The target was the archaeal thiamine biosynthesis protein ThiS: MIVTLPDGEKRLLTLNGCSIKYLLDELGINPLEVLVAKNGRIVPEDDLAEKDDEIKVIRVVHGG

The starting antibody Fv, numbered sequentially along each chain, was: VH: EVQLVESGGGLVQPGGSLRLSCAASGFTLSTARMHWVRQAPGKGLEWVASIVPSYGQTYYADSVKGRFTISADTSKNTAYLQMNSLRAEDTAVYYCARFDLQSVHGGLDYWGQGTLVTVSS VL: DIQMTQSPSSLSASVGDRVTITCRASQSVVNPVAWYQQKPGKAPKLLIYSDDNLYSGVPSRFSGSRSGTDFTLTISSLQPEDFATYYCQQGDDGLWTFGQGTKVEIK

Modelled complex:
């Protein structure tokens, strides 16, 4: 699983699977401040990520 | 070298309070999720609470919710557990432990040596 | 809340034996499971993270696996230093749960 953080840093995680919520919690990312794209598609936090997924965490900048 | 040192344990009567401290060195608390895990004499591990110091998110086990408060002071690189309304069943060794948010390692990779809390009349 | 039930609660084994400890979740678990070793009077040590990954410095005789709601820790050839208590652990919605532990004793 490859995760791109809001600052552009990429991390290779050795996970077989997890929820998006679990992933954000384990990375210490406030879920209220981000959107998550799985394989190029925005997904909710209760969606599942799998071993070979590409995850991009995008900081929400609405209204500043 | 990463080290965690707990302090503040002792003997207290039921209904009393204690504040535990977990002093961290070798890493910055803002890079971690900090956990308290307890172990009653002769029993297994019981997760108690965690905090993400970088934005203040907290989580509690049902057995301590409303009585215990986890906190962190990043300027002192120290996590705390305020324990109120203590009961005999809270008697345990209390460990603090680190979940490193910056590594790809899951789990609690560093633990303190624990501090004993005894709740007895 | 997801409960983790370990079996057996204790076992006796000889050096060189293959030992298997099972942790069963009370419902479907998609999130990673970790395993810890604890010796008397000591803090626990991380053995396995994310179901089957060895933590740094852990001997290759330890392995982990997942099948459905069952999570397994295996020691392929038990050594004298492996006599300890073992715990599984999972997290869901920020709430963590340890199994009740499995004590491995010398026969």
């Amino acid at each position: 699983m490859i995760v791109t953080l809001p600052d552009g840093e990429k991390r290779l995680l050795t996970l077989n699977g997890c929820s998006i919520k679990y992933l954000l919690d384990e990375l210490g990312i406030n879920p209220l401040e981000v959107l998550v794209a799985k394989n190029g598609r925005i997904v909710p936090e209760d969606d599942l990520a799998e071993k070979d997924d590409e995850i991009k965490v995008i900081r929400v900048v609405h209204g500043g | 070298e990463v080290q965690l040192v707990e302090s503040g344990g002792g003997l207290v009567q039921p209904g009393g309070s204690l504040r535990l401290s977990c002093a961290a060195s070798g890493f910055t608390l803002s890079t971690a999720r900090m956990h308290w895990v307890r172990q009653a004499p002769g029993k297994g591990l019981e997760w108690v609470a965690s905090i993400v110091p970088s934005y203040g998110q907290t989580y509690y086990a049902d057995s301590v919710k409303g009585r215990f408060t986890i906190s962190a002071d990043t300027s002192k690189n120290t996590a705390y557990l305020q324990m109120n309304s203590l009961r005999a069943e809270d008697t345990a060794v209390y460990y603090c432990a680190r979940f490193d948010l910056q590594s790809v390692h899951g789990g609690l990779d560093y633990w303190g040596q624990g501090t004993l809390v005894t709740v007895s009349s | 809340d997801i409960q983790m039930t370990q079996s057996p609660s204790s076992l006796s084994a000889s050096v060189g034996d293959r030992v298997t400890i099972t942790c069963r979740a009370s419902q479907s678990v998609v999130n990673p499971v970790a395993w810890y070793q604890q010796k008397p009077g000591k803090a626990p040590k991380l053995l396995i993270y994310s179901d089957d990954n060895l933590y740094s410095g852990v001997p290759s005789r330890f392995s982990g696996s997942r099948s459905g709601t069952d999570f397994t820790l295996t020691i392929s050839s038990l050594q004298p230093e492996d006599f300890a208590t073992y715990y599984c652990q999972q997290g869901d919605d920020g709430l963590w749960t340890f199994g009740q532990g499995t004590k491995v004793e010398i026969k």

None of these binders was made or assayed; all structures and binding effects were predictions.

Against the target, the light N31->I form was predicted to perform far worse than the parent sequence, here the starting Fv. The asparagine had hydrogen-bonded to the backbone of target S19 and rested against target Y22. Isoleucine has no amide to make that bond, which may explain why no reliable complex emerged. The edit was dropped.

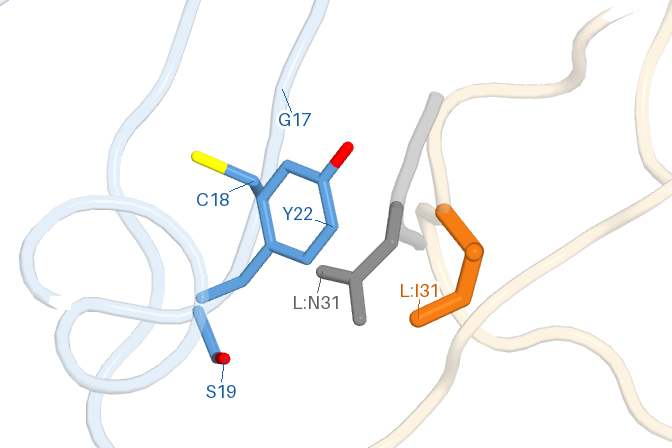
Light N31->I beside target S19 and Y22, with the old side chain gray, the new one orange and target residues blue. Dashes in these pictures mark polar contacts in a single prediction; some don't hold up in repeat predictions, and the text doesn't count them.

In this model, heavy L101->I appeared to leave the binder no better or worse at binding, and was not kept. This CDR-H3 position retained its backbone hydrogen bond to target R11 and its contact with target L27, while trading target G28 for E26. Either hydrophobic isomer seemed to fit.

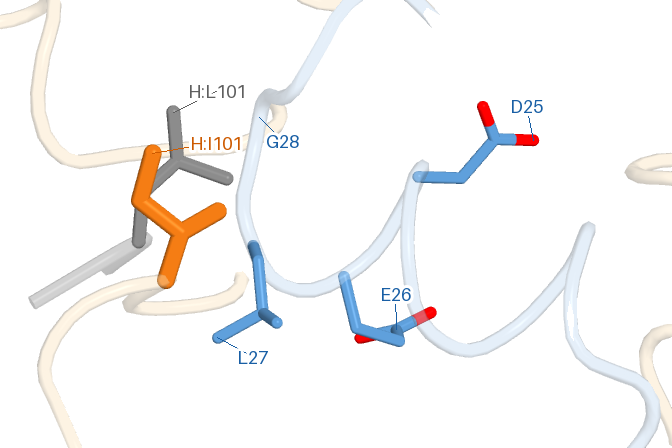
Heavy L101->I beside target E26, L27 and G28.

Taken alone, the light P32->R variant was expected to bind far less tightly than the parent sequence, and was discarded. Proline had lain against target L15 and Y22, whereas the variant could not be placed with confidence. A long, charged side chain probably suited this hydrophobic patch poorly.

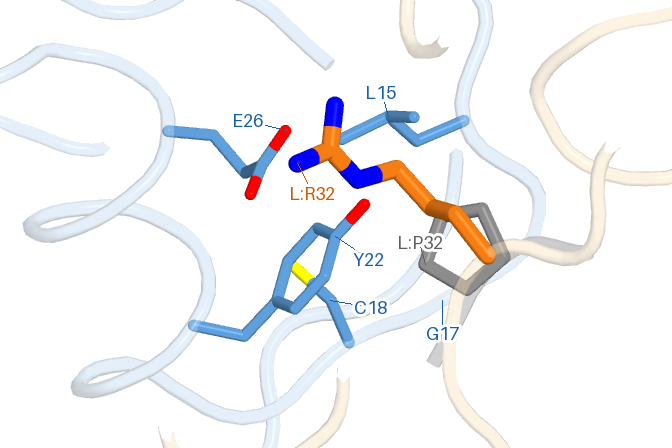
Light P32->R, overlaid on the parent pose, beside target L15 and Y22.

The light G91->D form was predicted to perform better against the target, and became the parent sequence. Glycine had only grazed target Y22; aspartate gave this CDR-L3 position a side chain to set against it. Nearby, light D93 gained a hydrogen bond to target S19 and packing against target K21, suggesting a better-seated loop.

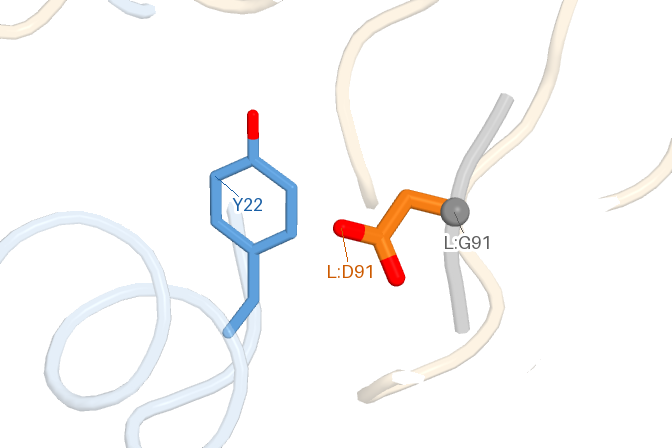
Light G91->D beside target Y22.

As modelled, heavy L101->I with heavy H105->P appeared to improve binding, and both were carried forward. Isoleucine again met target E26 and L27. Histidine had scarcely reached target E26, whereas the compact, nonpolar proline settled against target T14 and L15. The earlier neutral result for isoleucine pointed toward proline or the pairing, but proline was never tried alone.

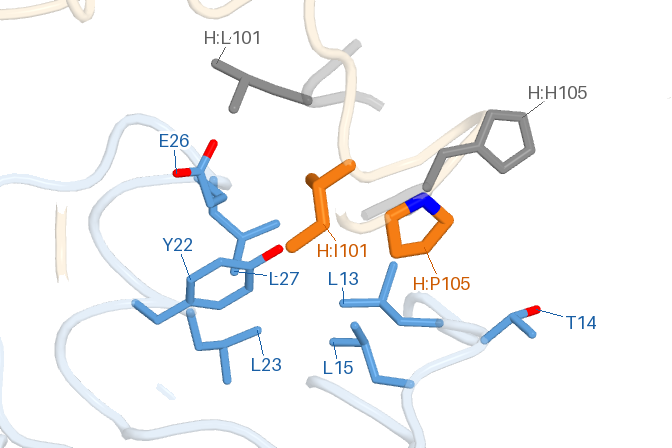
Heavy L101->I and H105->P, with the old binder overlaid on the new pose, beside target T14, L15, E26 and L27.

Taken together, heavy I101->V and heavy Q102->E were expected to give binding about as tight as that of the parent sequence. The smaller valine still reached target E26 and L27. Glutamate kept glutamine's contact with target R11, adding a salt bridge to it and contact with target L13. The cost of stripping water from the charges may have offset the gain. Neither edit was kept.

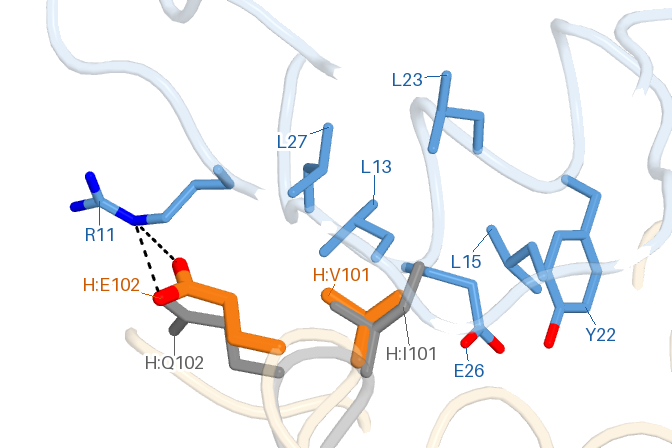
Heavy I101->V and Q102->E beside target R11, L13, E26 and L27.

Against the target, the light D91->L form was predicted to perform worse, so aspartate stayed. Leucine still touched target Y22 and removed a negative charge near target E26, but light D93 lost its hydrogen bonds to target S19 and K21. The bulkier, nonpolar residue may have unsettled the loop.

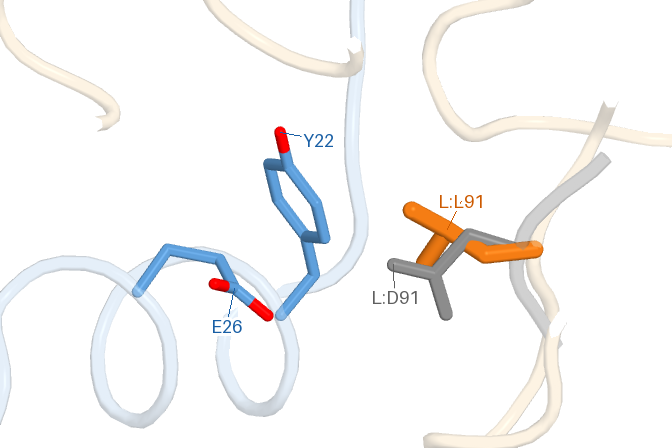
Light D91->L beside target Y22 and E26.

In this model, heavy Q102->L appeared to leave binding much as it was. Leucine touched target R11, as glutamine had, and also reached target L27. The extra hydrophobic contact brought no evident benefit, and the parent sequence stood.

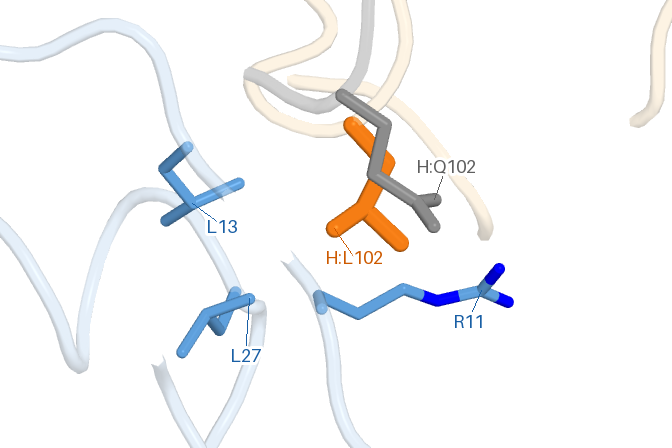
Heavy Q102->L beside target R11, L13 and L27.

The variant combining heavy F99->Y and light N31->T was expected to bind far less tightly, and was rejected. Phenylalanine had contacted target E26, and asparagine target S19 and Y22; the new residues had no dependable placement. Threonine may have been too short to reach the target S19 backbone, although the tyrosine could also have contributed.

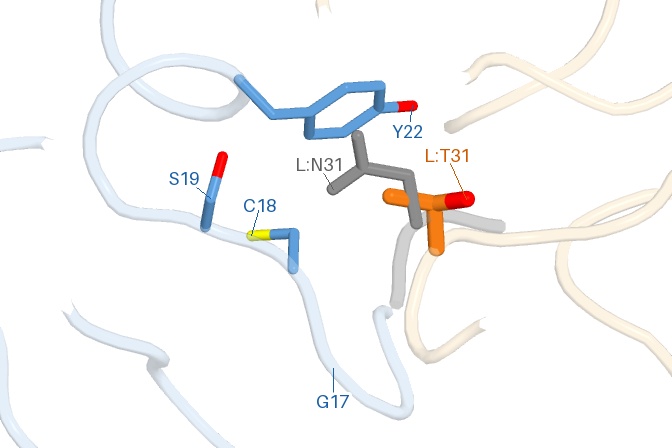
Light N31->T beside target C18, S19 and Y22.

The heavy F99->D form was predicted to outperform the parent sequence, and replaced it. Aspartate gave up the ring's contact with target E26 and put a like charge near it, so local chemistry did not explain the gain. Removing bulk may have let other residues settle: heavy R33, heavy S54 and light Y49 gained packing against target D25, G28 and T14, respectively.

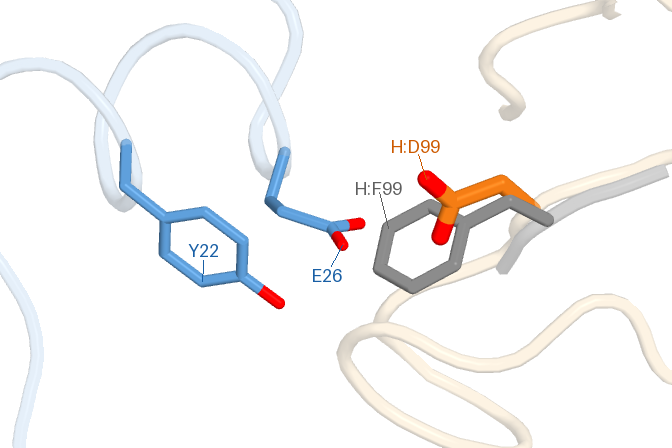
Heavy F99->D beside target Y22 and E26.

As modelled, heavy A32->S with heavy Q57->R left the binder neither better nor worse, and the pair was set aside. Neither original residue had engaged the target steadily, nor did the serine. Arginine lay near the similarly charged target K21, with which heavy Y59 exchanged a hydrogen bond for simple contact.

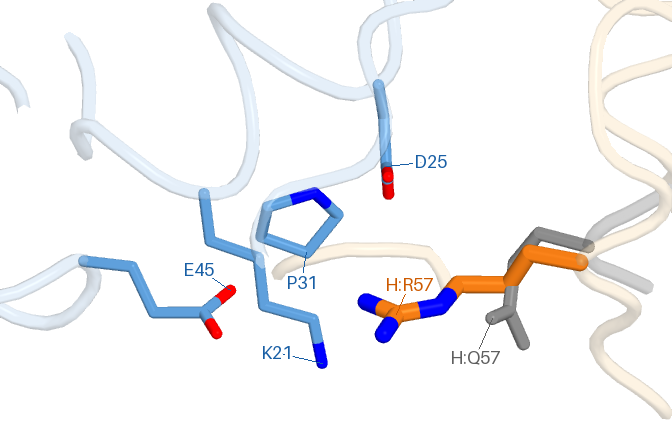
Heavy Q57->R beside target K21 and D25.

Taken together, heavy Q57->R and light D92->Y were expected to weaken binding greatly, and were not adopted. Neither position had held a stable target contact, and the variant had no trustworthy pose, so contacts offered no explanation. Since the arginine had just been tolerated, suspicion fell on the tyrosine or the combination.

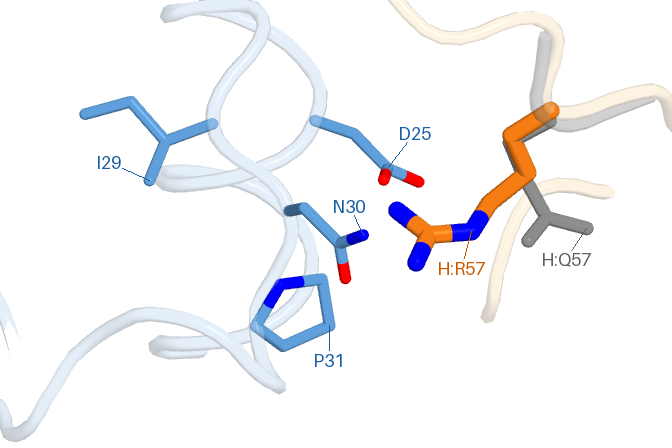
Heavy Q57->R, overlaid on the parent pose, beside target D25, I29, N30 and P31.

The form carrying heavy Q57->R, heavy Q102->L and light W96->T was predicted to perform better, and became the parent sequence. Arginine, though still near target K21, now formed a salt bridge with target D25. Leucine added a backbone hydrogen bond to target R11 and hydrophobic contact with target L27. Light position 96 made no lasting target contact before or after. Both heavy edits had appeared in neutral variants, so removing tryptophan may have helped indirectly, but no single edit could be credited.

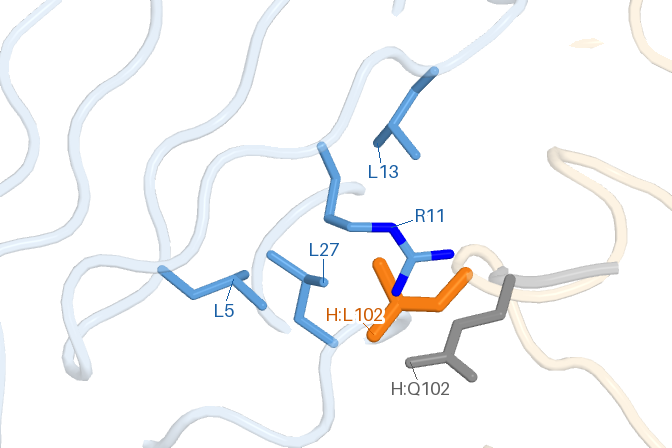
Heavy Q102->L beside target R11, L13 and L27.

In this model, light N31->V appeared to leave the binder far worse at binding, and was dropped. Asparagine had bonded to the target S19 backbone while lying against target C18 and Y22; valine merely brushed target G17. As with isoleucine and threonine, a beta-branched side chain seemed unable to replace the amide.

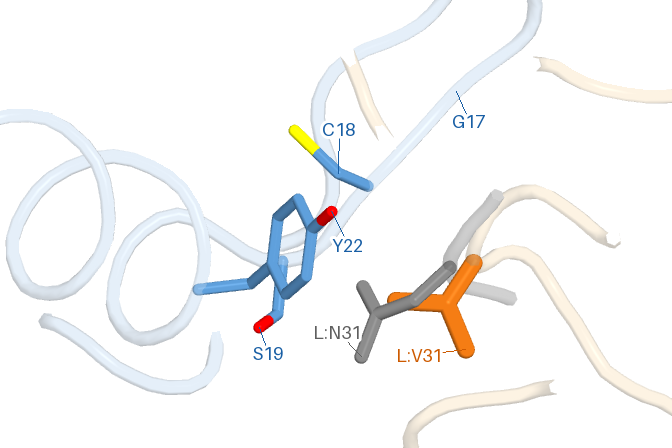
Light N31->V beside target G17, C18, S19 and Y22.

The variant with heavy T31->Y, light S50->Y and light D93->Y was expected to bind far less tightly, and was discarded. Threonine had only skimmed target E26, but serine had hydrogen-bonded to target T14 and N16, and aspartate to target S19 and K21. No credible complex was obtained. Large rings may have crowded these polar sites, though the edits were not separated.

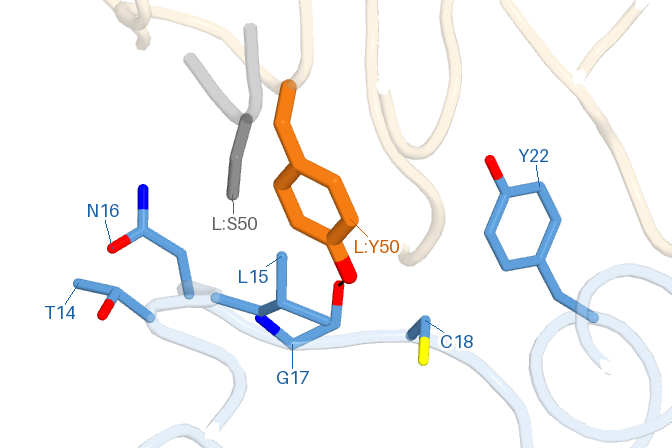
Light S50->Y beside target T14, L15 and N16.

The best design, predicted to bind far better than the start, carried heavy Q57->R, F99->D, L101->I, Q102->L and H105->P, with light G91->D and W96->T: VH: EVQLVESGGGLVQPGGSLRLSCAASGFTLSTARMHWVRQAPGKGLEWVASIVPSYGRTYYADSVKGRFTISADTSKNTAYLQMNSLRAEDTAVYYCARDDILSVPGGLDYWGQGTLVTVSS VL: DIQMTQSPSSLSASVGDRVTITCRASQSVVNPVAWYQQKPGKAPKLLIYSDDNLYSGVPSRFSGSRSGTDFTLTISSLQPEDFATYYCQQDDDGLTTFGQGTKVEIK

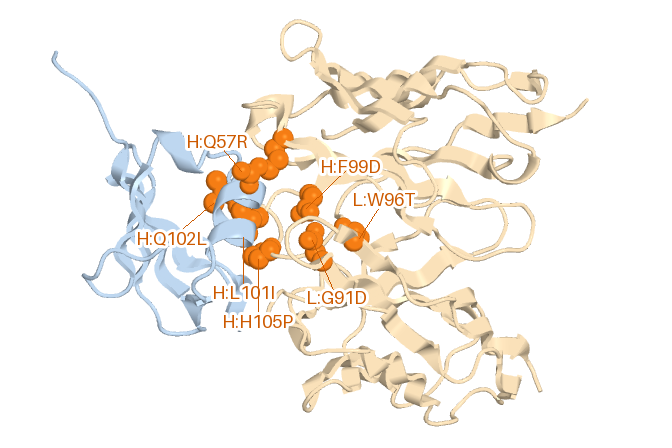
The final complex, with the target pale blue, the binder pale orange and side chains that differ from the start as orange spheres.

On the light chain, the predictions favored an amide at 31 for the target S19 backbone, proline at 32 against target L15 and Y22, and aspartate over glycine or leucine at 91. Small polar residues at light 50 and 93 supplied further hydrogen bonds. On the heavy chain, they favored a combination of nonpolar residues at 101, 102 and 105 over target L13, L15 and L27, with aspartate rather than phenylalanine at 99. Heavy R33, Y55, R57 and Y59 met the acidic target D25 and E26 with positive charges and hydroxyl groups. The changes to avoid were beta-branched residues at light 31, arginine at light 32 and, less certainly, tyrosines at light 50, 92 and 93.